A phenylalanine on a helix of Glutaredoxin 1, a small thiol redox protein, is the landmark of this site: loops from both chains of an antibody Fv gather around its ring. All structures and outcomes here are model predictions, not experimental results.

Target: MDATIYTKENCVFCTRAKAVLEPYNPKILKLDEDFNREQFFEVFPTAKTFPQIIINGEKIGGFTELEQWMAFNKPDDSF

Starting design: VH: QVQLLESGGKLVKPGGSLRLSCAASGFDISKSLMIWIRQAPGKGLEWISYISVYEGRIIYADSLMGRFTISRDNAKNSLYLQMNSLRTEDTAVYYCARLPFYSPSGKSRKFQRLHWGQGTLVTVSS VL: DIVMTQSPLSLPVTPGEPASISCRSSQSLQGYFGTNYLEWYLQKPGQSPQLLIYLASNRASGVPDRFSGSGSGTDFTLKISRVEAEDAGVYYCMQPKTRLLTFGGGTKVEIK

Backbone model:
């Protein structure tokens, strides 16, 4: 799984998204460290919240969308 | 336009086999969760099987007891349901459905909604 | 599997009167932050199901405001404030929280 998380500071949804995706070594990008708001809206023109998640090159959306995505699509971790 | 068109439903005898097809247009089936759902006459909706967007993982409802096989052909943008050892209780309208998980612009809020086909009737009778 | 139980099974309604449909799940439909993964569908005769409500309380695009969803956890309600003739059909709740999608048994709304 190739996952990227756009995050900001003091974001409880971002903290949980990182925890959910931690087993898959996600790329974590942080507002004002890795990107600015102008760059963020170029990628996510209508996003209203953090986090924003990309999985395998596809924009999933925010945490609610990630939660559903994981419920249906997460890899089998039988180890 | 997103469209799903099921075909292949017909009358078959108990113990027989049948393959249903679902032709998709307006989207790439490899990037959506593709689902079979059925409805027996005068009864409710029952989920059967899906193939995931990640690694093509296949999940079946336990009630099928290994009698059905879902597959897809990405080149034909089509979903299939192979049904074996058919029983009279398998008589139903079979729907193809999709659940999109991605929003290319980040603006759509419809990607977690099922998009349904028209259905195809399978009748299993002596 | 999450079992979804609807009541009533059949609901005859006079046009212009309110209608209320209950859906109960065997497990909580709440996600980590309390999002309720519950949808309501209407299936009119001879048609595929159509989405009315998603995430328990949000109307889908084009759905009249006489439809409202409420509830949390395991108990959910669909209300129609003033039933119209076009509202006849079978209403289903469905949970998309787990990978094993489950539907309620349906509520047939009949116009008297």
């Amino acid at each position: 799984m190739d996952a990227t998380i756009y995050t900001k500071e003091n974001c409880v949804f971002c903290t949980r998204a990182k925890a959910v995706l931690e087993p898959y070594n996600p790329k974590i990008l942080k507002l004002d460290e890795d990107f600015n708001r102008e760059q963020f809206f170029e990628v996510f023109p209508t996003a209203k919240t953090f986090p924003q998640i990309i999985i395998n090159g596809e924009k999933i959306g925010g945490f609610t969308e990630l939660e559903q995505w994981m419920a249906f699509n997460k890899p089998d971790d039988s180890f | 336009q997103v469209q799903l068109l099921e075909s292949g439903g017909k009358l078959v005898k108990p113990g027989g086999s049948l393959r249903l097809s679902c032709a998709a247009s307006g989207f790439d089936i490899s990037k959506s969760l593709m689902i079979w759902i059925r409805q027996a006459p005068g009864k409710g909706l029952e989920w059967i099987s899906y193939i995931s967007v990640y690694e093509g993982r296949i999940i079946y409802a336990d009630s099928l007891m290994g009698r059905f096989t879902i597959s897809r052909d990405n080149a034909k943008n089509s979903l299939y349901l192979q049904m074996n050892s058919l029983r009279t209780e398998d008589t139903a309208v079979y729907y193809c459905a999709r659940l999109p998980f991605y929003s290319p612009s980040g603006k759509s809020r419809k990607f977690q909604r099922l998009h349904w086909g028209q259905g195809t009737l399978v009748t299993v009778s002596s | 599997d999450i079992v979804m139980t609807q009541s009533p099974l059949s609901l005859p309604v006079t046009p212009g009167e309110p209608a209320s449909i209950s859906c109960r799940s065997s497990q909580s439909l709440q996600g980590y932050f309390g999002t309720n993964y519950l949808e309501w569908y209407l299936q009119k005769p001879g048609q595929s199901p159509q989405l009315l409500i998603y995430l328990a309380s949000n109307r889908a695009s084009g759905v009249p405001d006489r439809f409202s969803g409420s509830g949390s956890g395991t108990d959910f309600t669909l209300k129609i404030s003033r039933v119209e003739a076009e509202d006849a059909g079978v209403y289903y709740c469905m949970q998309p929280k787990t990978r094993l999608l489950t539907f309620g048994g349906g509520t047939k709304v009949e116009i008297k």

That phenylalanine is target F72. Binder residues are marked heavy-chain or light-chain and numbered sequentially along each chain; all others are the target's. The starting design is the first lead.

## Trial 1

Heavy-chain P to Y at position 104 accompanies light-chain F to S at position 33. The proline's backbone, in CDR-H3, hydrogen-bonds to K59; the phenylalanine, in CDR-L1, lies against V12, F13, R16 and F63. Predicted affinity falls sharply relative to the current lead. No reliable pose emerges. Stripping a ring from a largely hydrophobic patch is a plausible cause, but neither swap is isolated.

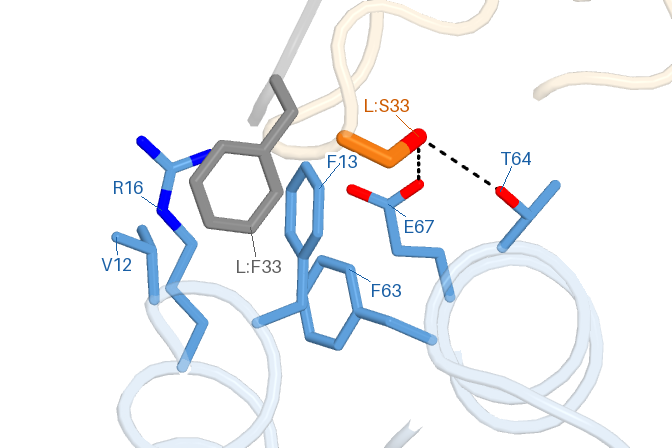
Light-chain F to S at position 33 near V12, F13, R16 and F63, with the old side chain gray, the new one orange and target residues blue. In every panel, a dashed line is a polar contact in that particular model; a bond that most other predictions lack is treated as absent in the text.

## Trial 2

The light chain takes Y to L at position 32 and F to S at position 33. Both rings touch R16 and F63, and the tyrosine's backbone bonds to E67. The variant is predicted to bind worse than the current lead. Both replacements touch F63 and bond to E67, and light-chain T35 picks up T64, but V12 and F13 are uncovered. New polar contacts apparently cannot repay the lost aromatic packing.

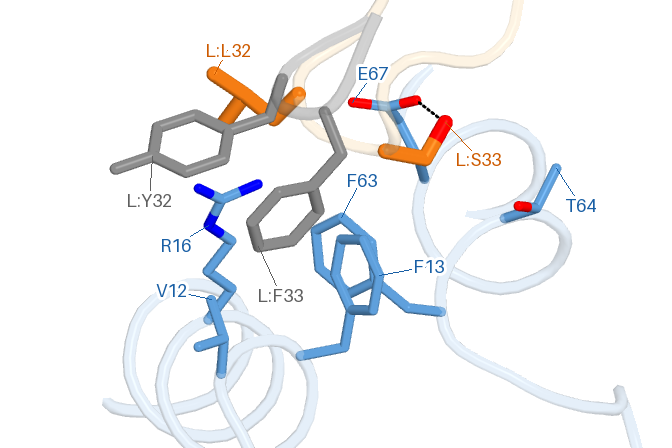
Light-chain Y to L at position 32 and F to S at position 33, near F13, R16, F63 and E67.

## Trial 3

Light-chain Y to R at position 32 joins Y to K at position 37. The first tyrosine rests on R16 and F63; the second bonds to E67 and the T64 backbone and touches Q68. Modelled binding deteriorates greatly. The complex has no dependable pose. Although E67 is acidic, flexible cations may be poor substitutes for these rings.

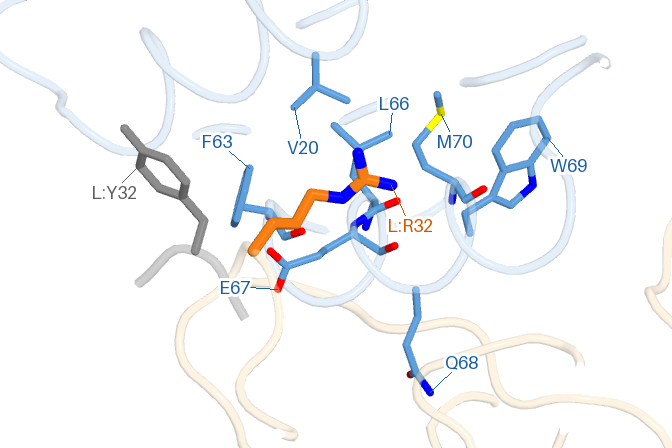
Light-chain Y to R at position 32, overlaid on the earlier pose near F63 and E67.

## Trial 4

Heavy-chain P to Y at position 104, where the backbone bonds to K59, is paired with light-chain Y to L at position 32, beside R16 and F63. Expected affinity drops far below the current lead's. Without a trustworthy pose, contacts cannot show which swap matters.

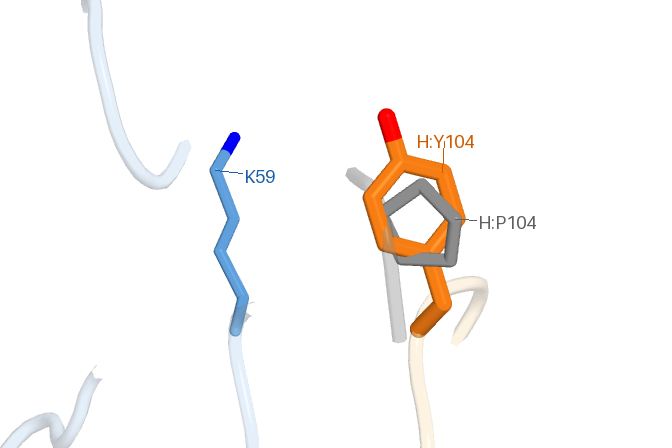
Heavy-chain P to Y at position 104, overlaid on the earlier pose beside K59.

## Trial 5

Heavy-chain R to Q at position 57 comes with light-chain F to S at position 33. The CDR-H2 arginine bonds to the K74 backbone, and the phenylalanine covers the V12 and F13 patch. This is a much poorer predicted binder. Its placement is uncertain, perhaps because both ends of the interface change at once.

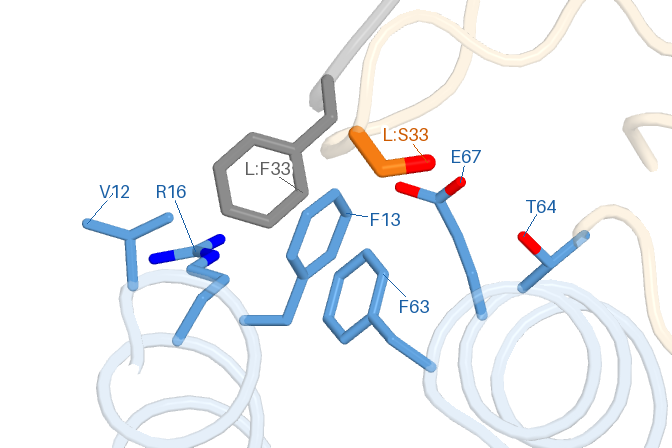
Light-chain F to S at position 33, overlaid on the earlier pose near V12, F13 and F63.

## Trial 6

The light chain receives Y to R at position 32 and F to Q at position 33, replacing the rings on R16 and F63. Computed binding weakens severely. No firm pose is found. Polar side chains probably suit this patch poorly, and R16 may repel the new arginine.

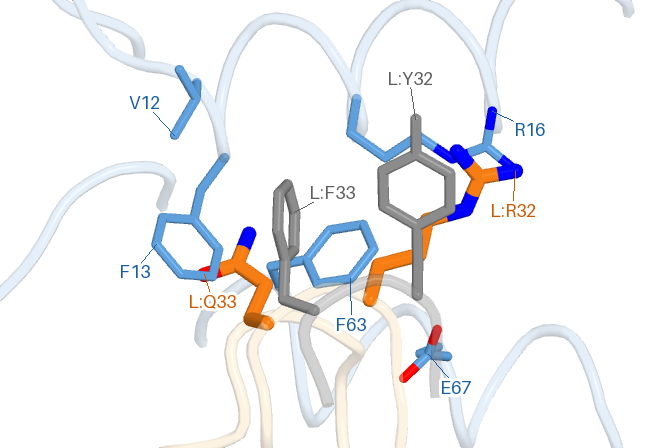
Light-chain Y to R at position 32 and F to Q at position 33, overlaid on the earlier pose near R16 and F63.

## Trial 7

Heavy-chain S to D at position 105 joins F to W at position 111, both in CDR-H3. The serine grazes F44, P45, T46 and K59; the phenylalanine has no lasting target contact. Predicted affinity decreases steeply. The pose is unresolved and the contacts offer no explanation, though these residues might shape the loop.

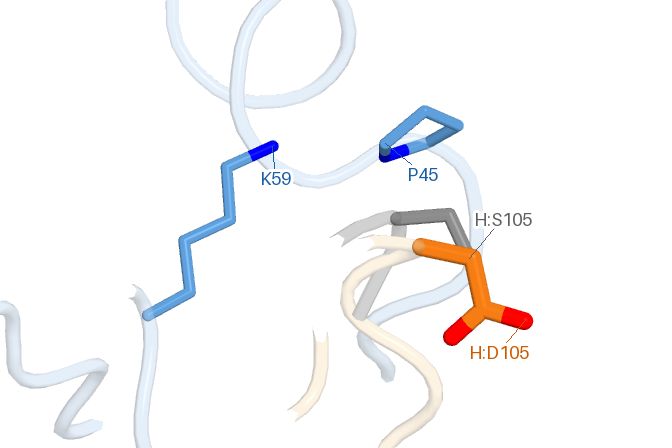
Heavy-chain S to D at position 105, near P45 and K59.

## Trial 8

Heavy-chain Y to S at position 102 accompanies light-chain L to I at position 101. The tyrosine leans on E58, and the CDR-L3 leucine on F72. The variant is a better predicted binder and becomes the current lead, carrying both swaps forward. The serine hydrogen-bonds to E58 and the isoleucine keeps F72, while heavy-chain F101 loses N73 and heavy-chain K107 loses its packing on T46. A small hydroxyl may suit the carboxylate better than a ring does, but the gain belongs to the pair.

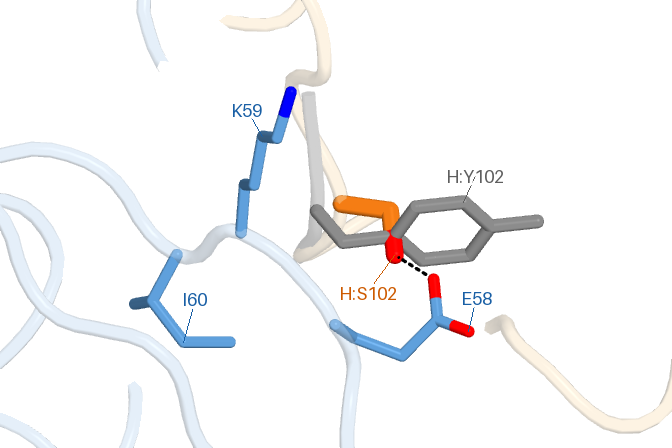
Heavy-chain Y to S at position 102, near E58, K59 and I60.

## Trial 9

Heavy-chain L to W at position 99 is combined with light-chain G to Y at position 31. The leucine touches F72, and the glycine brushes E67. Modelled binding deteriorates markedly versus the current lead. No credible pose results. Either large ring could crowd the interface, or CDR-L1 may need glycine's flexibility.

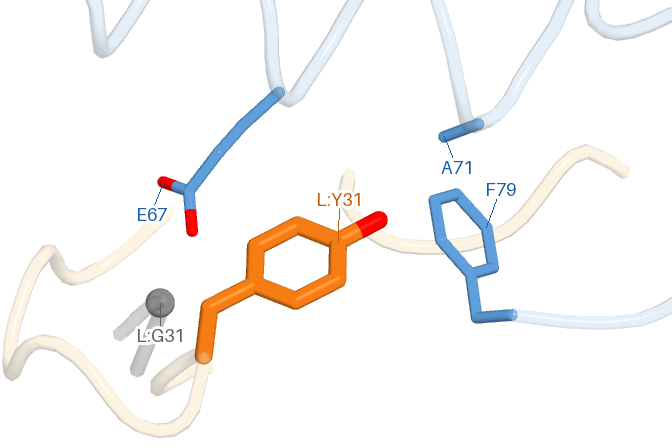
Light-chain G to Y at position 31, near E67, A71 and F79.

## Trial 10

Heavy-chain P to Y at position 104 now comes with light-chain P to I at position 96. The former proline only skims P45 and K59 in this lead; the latter's backbone bonds to Q68. Predicted affinity increases, and both swaps enter the current lead. The tyrosine settles against P45 and K59, and the isoleucine trades the Q68 bond for packing on F72; heavy-chain Q112 also loses Q68. Added nonpolar contact probably helps. The same tyrosine fared badly in trials 1 and 4, so its partners or the background seem to matter.

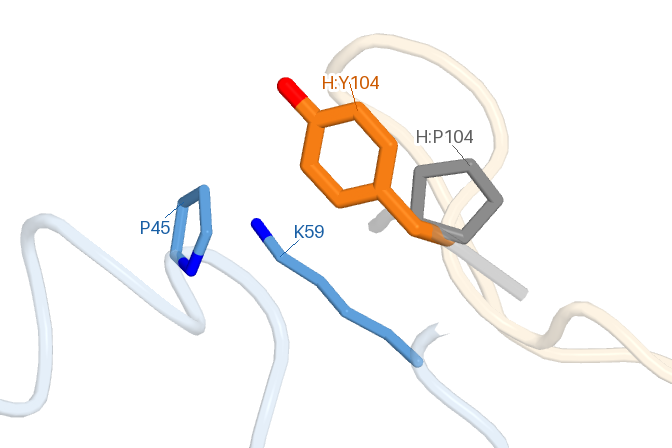
Heavy-chain P to Y at position 104, near P45 and K59.

## Trial 11

Light-chain Y to L at position 32 and F to S at position 33 return, again replacing the rings over R16 and F63. The variant is expected to bind worse than the current lead. As in trial 2, polar bonds form around T64 and E67 while V12 and F13 go bare, suggesting that the changes elsewhere leave the need for this packing intact.

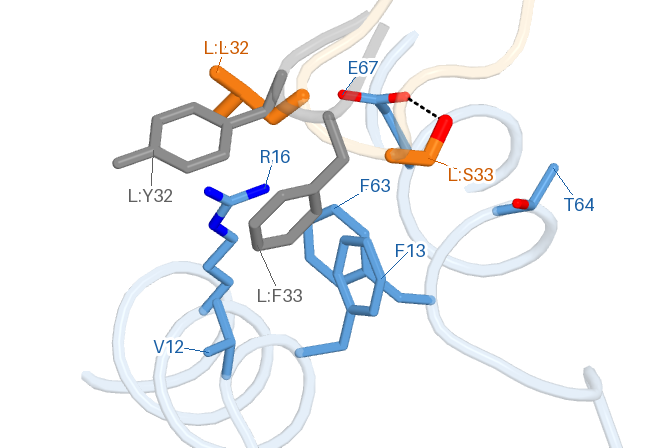
Light-chain Y to L at position 32 and F to S at position 33, near V12, F13, F63 and T64.

## Trial 12

Light-chain Y to H at position 32 joins T to W at position 98. The tyrosine contacts R16, F63 and E67; the threonine hardly reaches F72. Computed binding worsens greatly. Histidine keeps the tyrosine's contacts, and tryptophan still only grazes F72. Heavy-chain Y50 loses its bond to the F72 backbone and heavy-chain V53 its packing on N73, but bonds to N73 and T46 appear. These shifts do not explain so large a drop.

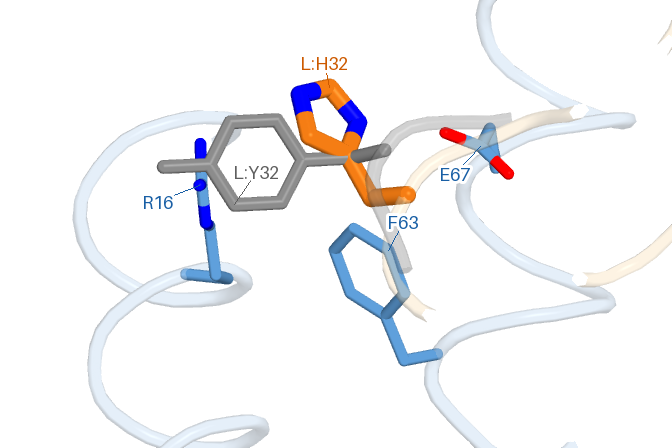
Light-chain Y to H at position 32, near R16, F63 and E67.

## Trial 13

Heavy-chain S to R at position 103 accompanies light-chain Y to L at position 32. The serine pairs backbone to backbone with K59 and bonds to the I60 backbone; the tyrosine rests on R16 and F63. Predicted affinity decreases sharply. Arginine keeps the K59 pairing and forms a salt bridge with E65 but loses the I60 bond, while leucine retains only a backbone bond to E67. The losses seem to outweigh the new charge pair.

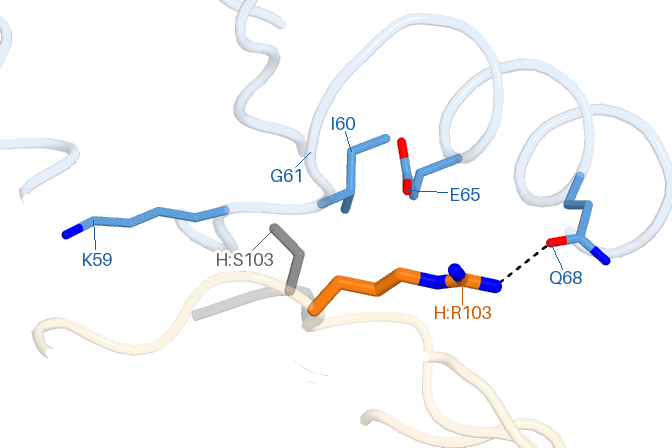
Heavy-chain S to R at position 103, near K59, I60 and E65.

## Trial 14

Heavy-chain F to L at position 101 is paired with light-chain F to S at position 33. The first ring spans Q68, W69, F72 and N73; the second covers V12, F13, R16 and F63. This is a far weaker predicted binder than the current lead. Leucine reaches only E58 and W69, serine shifts toward T64 and E67, and light-chain I96 leaves F72. Thinner packing on both hydrophobic patches is the likely cost.

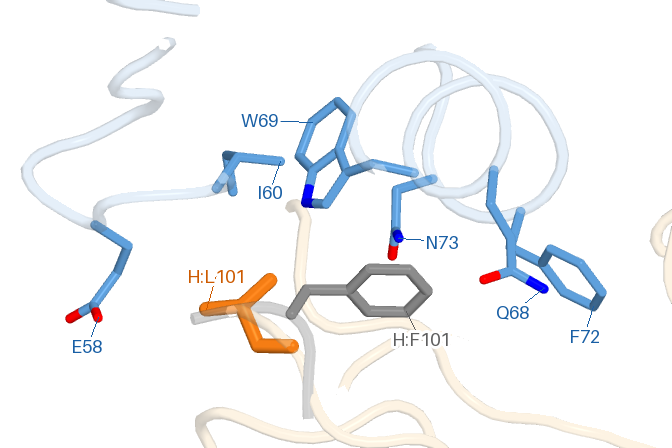
Heavy-chain F to L at position 101, near Q68, W69, F72 and N73.

## Trial 15

The heavy chain takes S to R at position 103 and Q to L at position 112. The serine bonds to the K59 and I60 backbones, and the glutamine touches E65. Modelled binding deteriorates. Arginine lies along I60 and G61 and again pairs with E65, while leucine moves to Q68. Both variants with this arginine lose the I60 hydrogen bond, which may be worth more than the salt bridge.

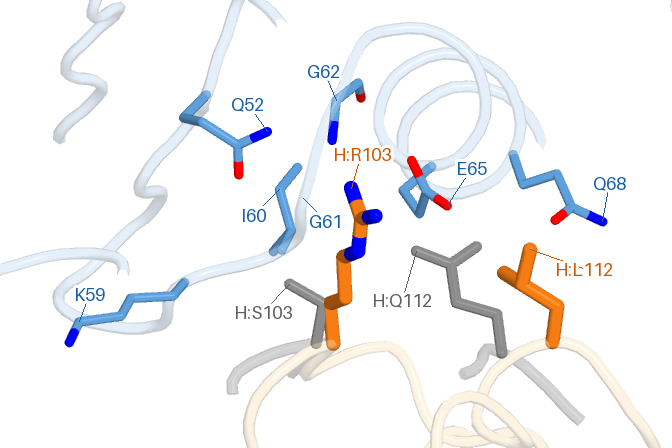
Heavy-chain S to R at position 103 and Q to L at position 112, near I60, G61, E65 and Q68.

## Trial 16

Heavy-chain R to Q at position 57 joins light-chain F to Y at position 33. The arginine now engages K74 and P75 and forms a salt bridge with D76; the phenylalanine sits on the V12 and F13 patch. Expected affinity falls steeply. No convincing pose remains. Glutamine cannot supply the charge, and the added hydroxyl may fit the patch poorly; either could be responsible.

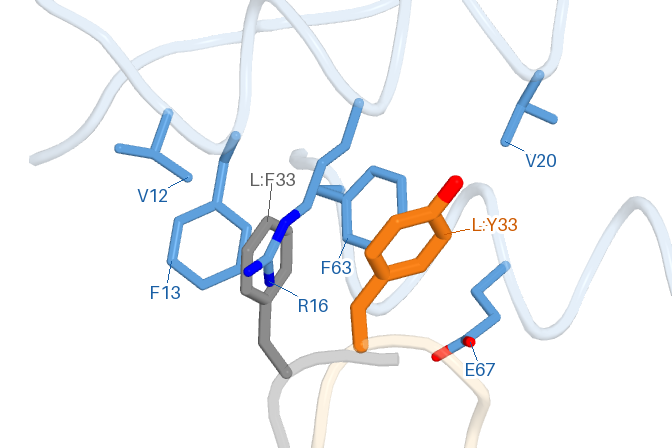
Light-chain F to Y at position 33, near V12, F13, R16 and F63.

## Trial 17

Heavy-chain L to I at position 33 comes with S to W at position 102. The CDR-H1 leucine touches F72, and the serine bonds to E58. The variant is predicted to bind much worse than the current lead. Its pose is undetermined. Tryptophan gives up the hydroxyl and may be too bulky, though isoleucine's branching could also disturb packing.

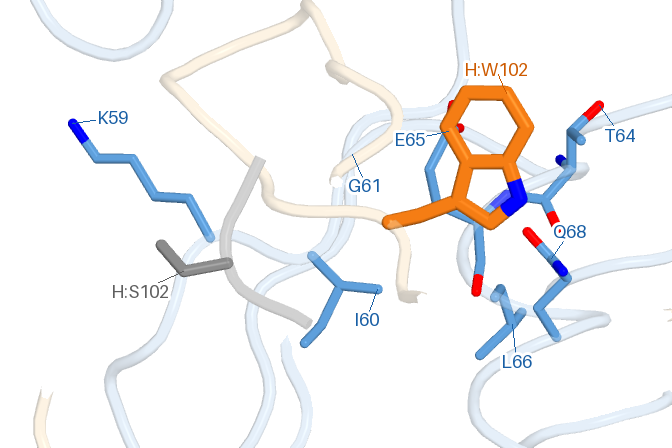
Heavy-chain S to W at position 102, overlaid on the earlier pose near K59, I60 and E65.

## What the target wants

The best design comes from trial 10, with a confidently modelled interface and better predicted binding than the start. It carries heavy-chain S102 and Y104 and light-chain I96 and I101.

Final design: VH: QVQLLESGGKLVKPGGSLRLSCAASGFDISKSLMIWIRQAPGKGLEWISYISVYEGRIIYADSLMGRFTISRDNAKNSLYLQMNSLRTEDTAVYYCARLPFSSYSGKSRKFQRLHWGQGTLVTVSS VL: DIVMTQSPLSLPVTPGEPASISCRSSQSLQGYFGTNYLEWYLQKPGQSPQLLIYLASNRASGVPDRFSGSGSGTDFTLKISRVEAEDAGVYYCMQIKTRLITFGGGTKVEIK

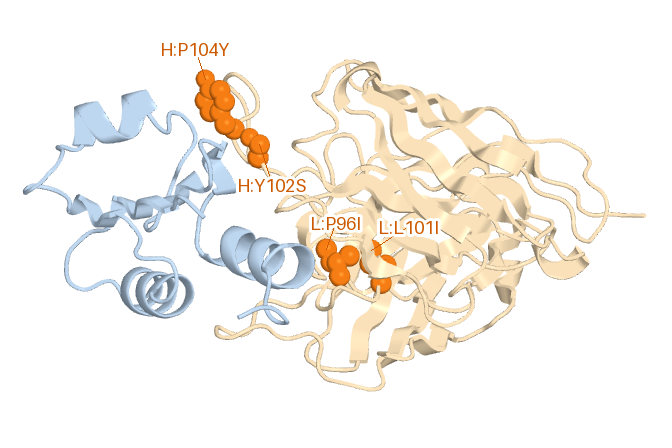
The final complex, target pale blue and binder pale orange, with side chains that differ from the start as orange spheres.

The predictions favor a largely hydrophobic collar around F72, made by heavy-chain L33, Y50 and F101 and light-chain I96, R99 and I101. They also favor light-chain Y32 and F33 over the V12, F13, R16 and F63 patch, with light-chain Y37 bonding to T64 and E67. Along the E58 to I60 strand, they favor small hydrogen-bonding serines at heavy-chain 102 and 103, followed by a tyrosine against P45 and K59. Positive charges at heavy-chain K31 and R57 complement E58 and D76.

They weigh against replacing the CDR-L1 rings, trading a backbone hydrogen bond for a salt bridge, and adding tryptophan at the positions tried. Because every swap had a partner, these preferences are inferred from combinations.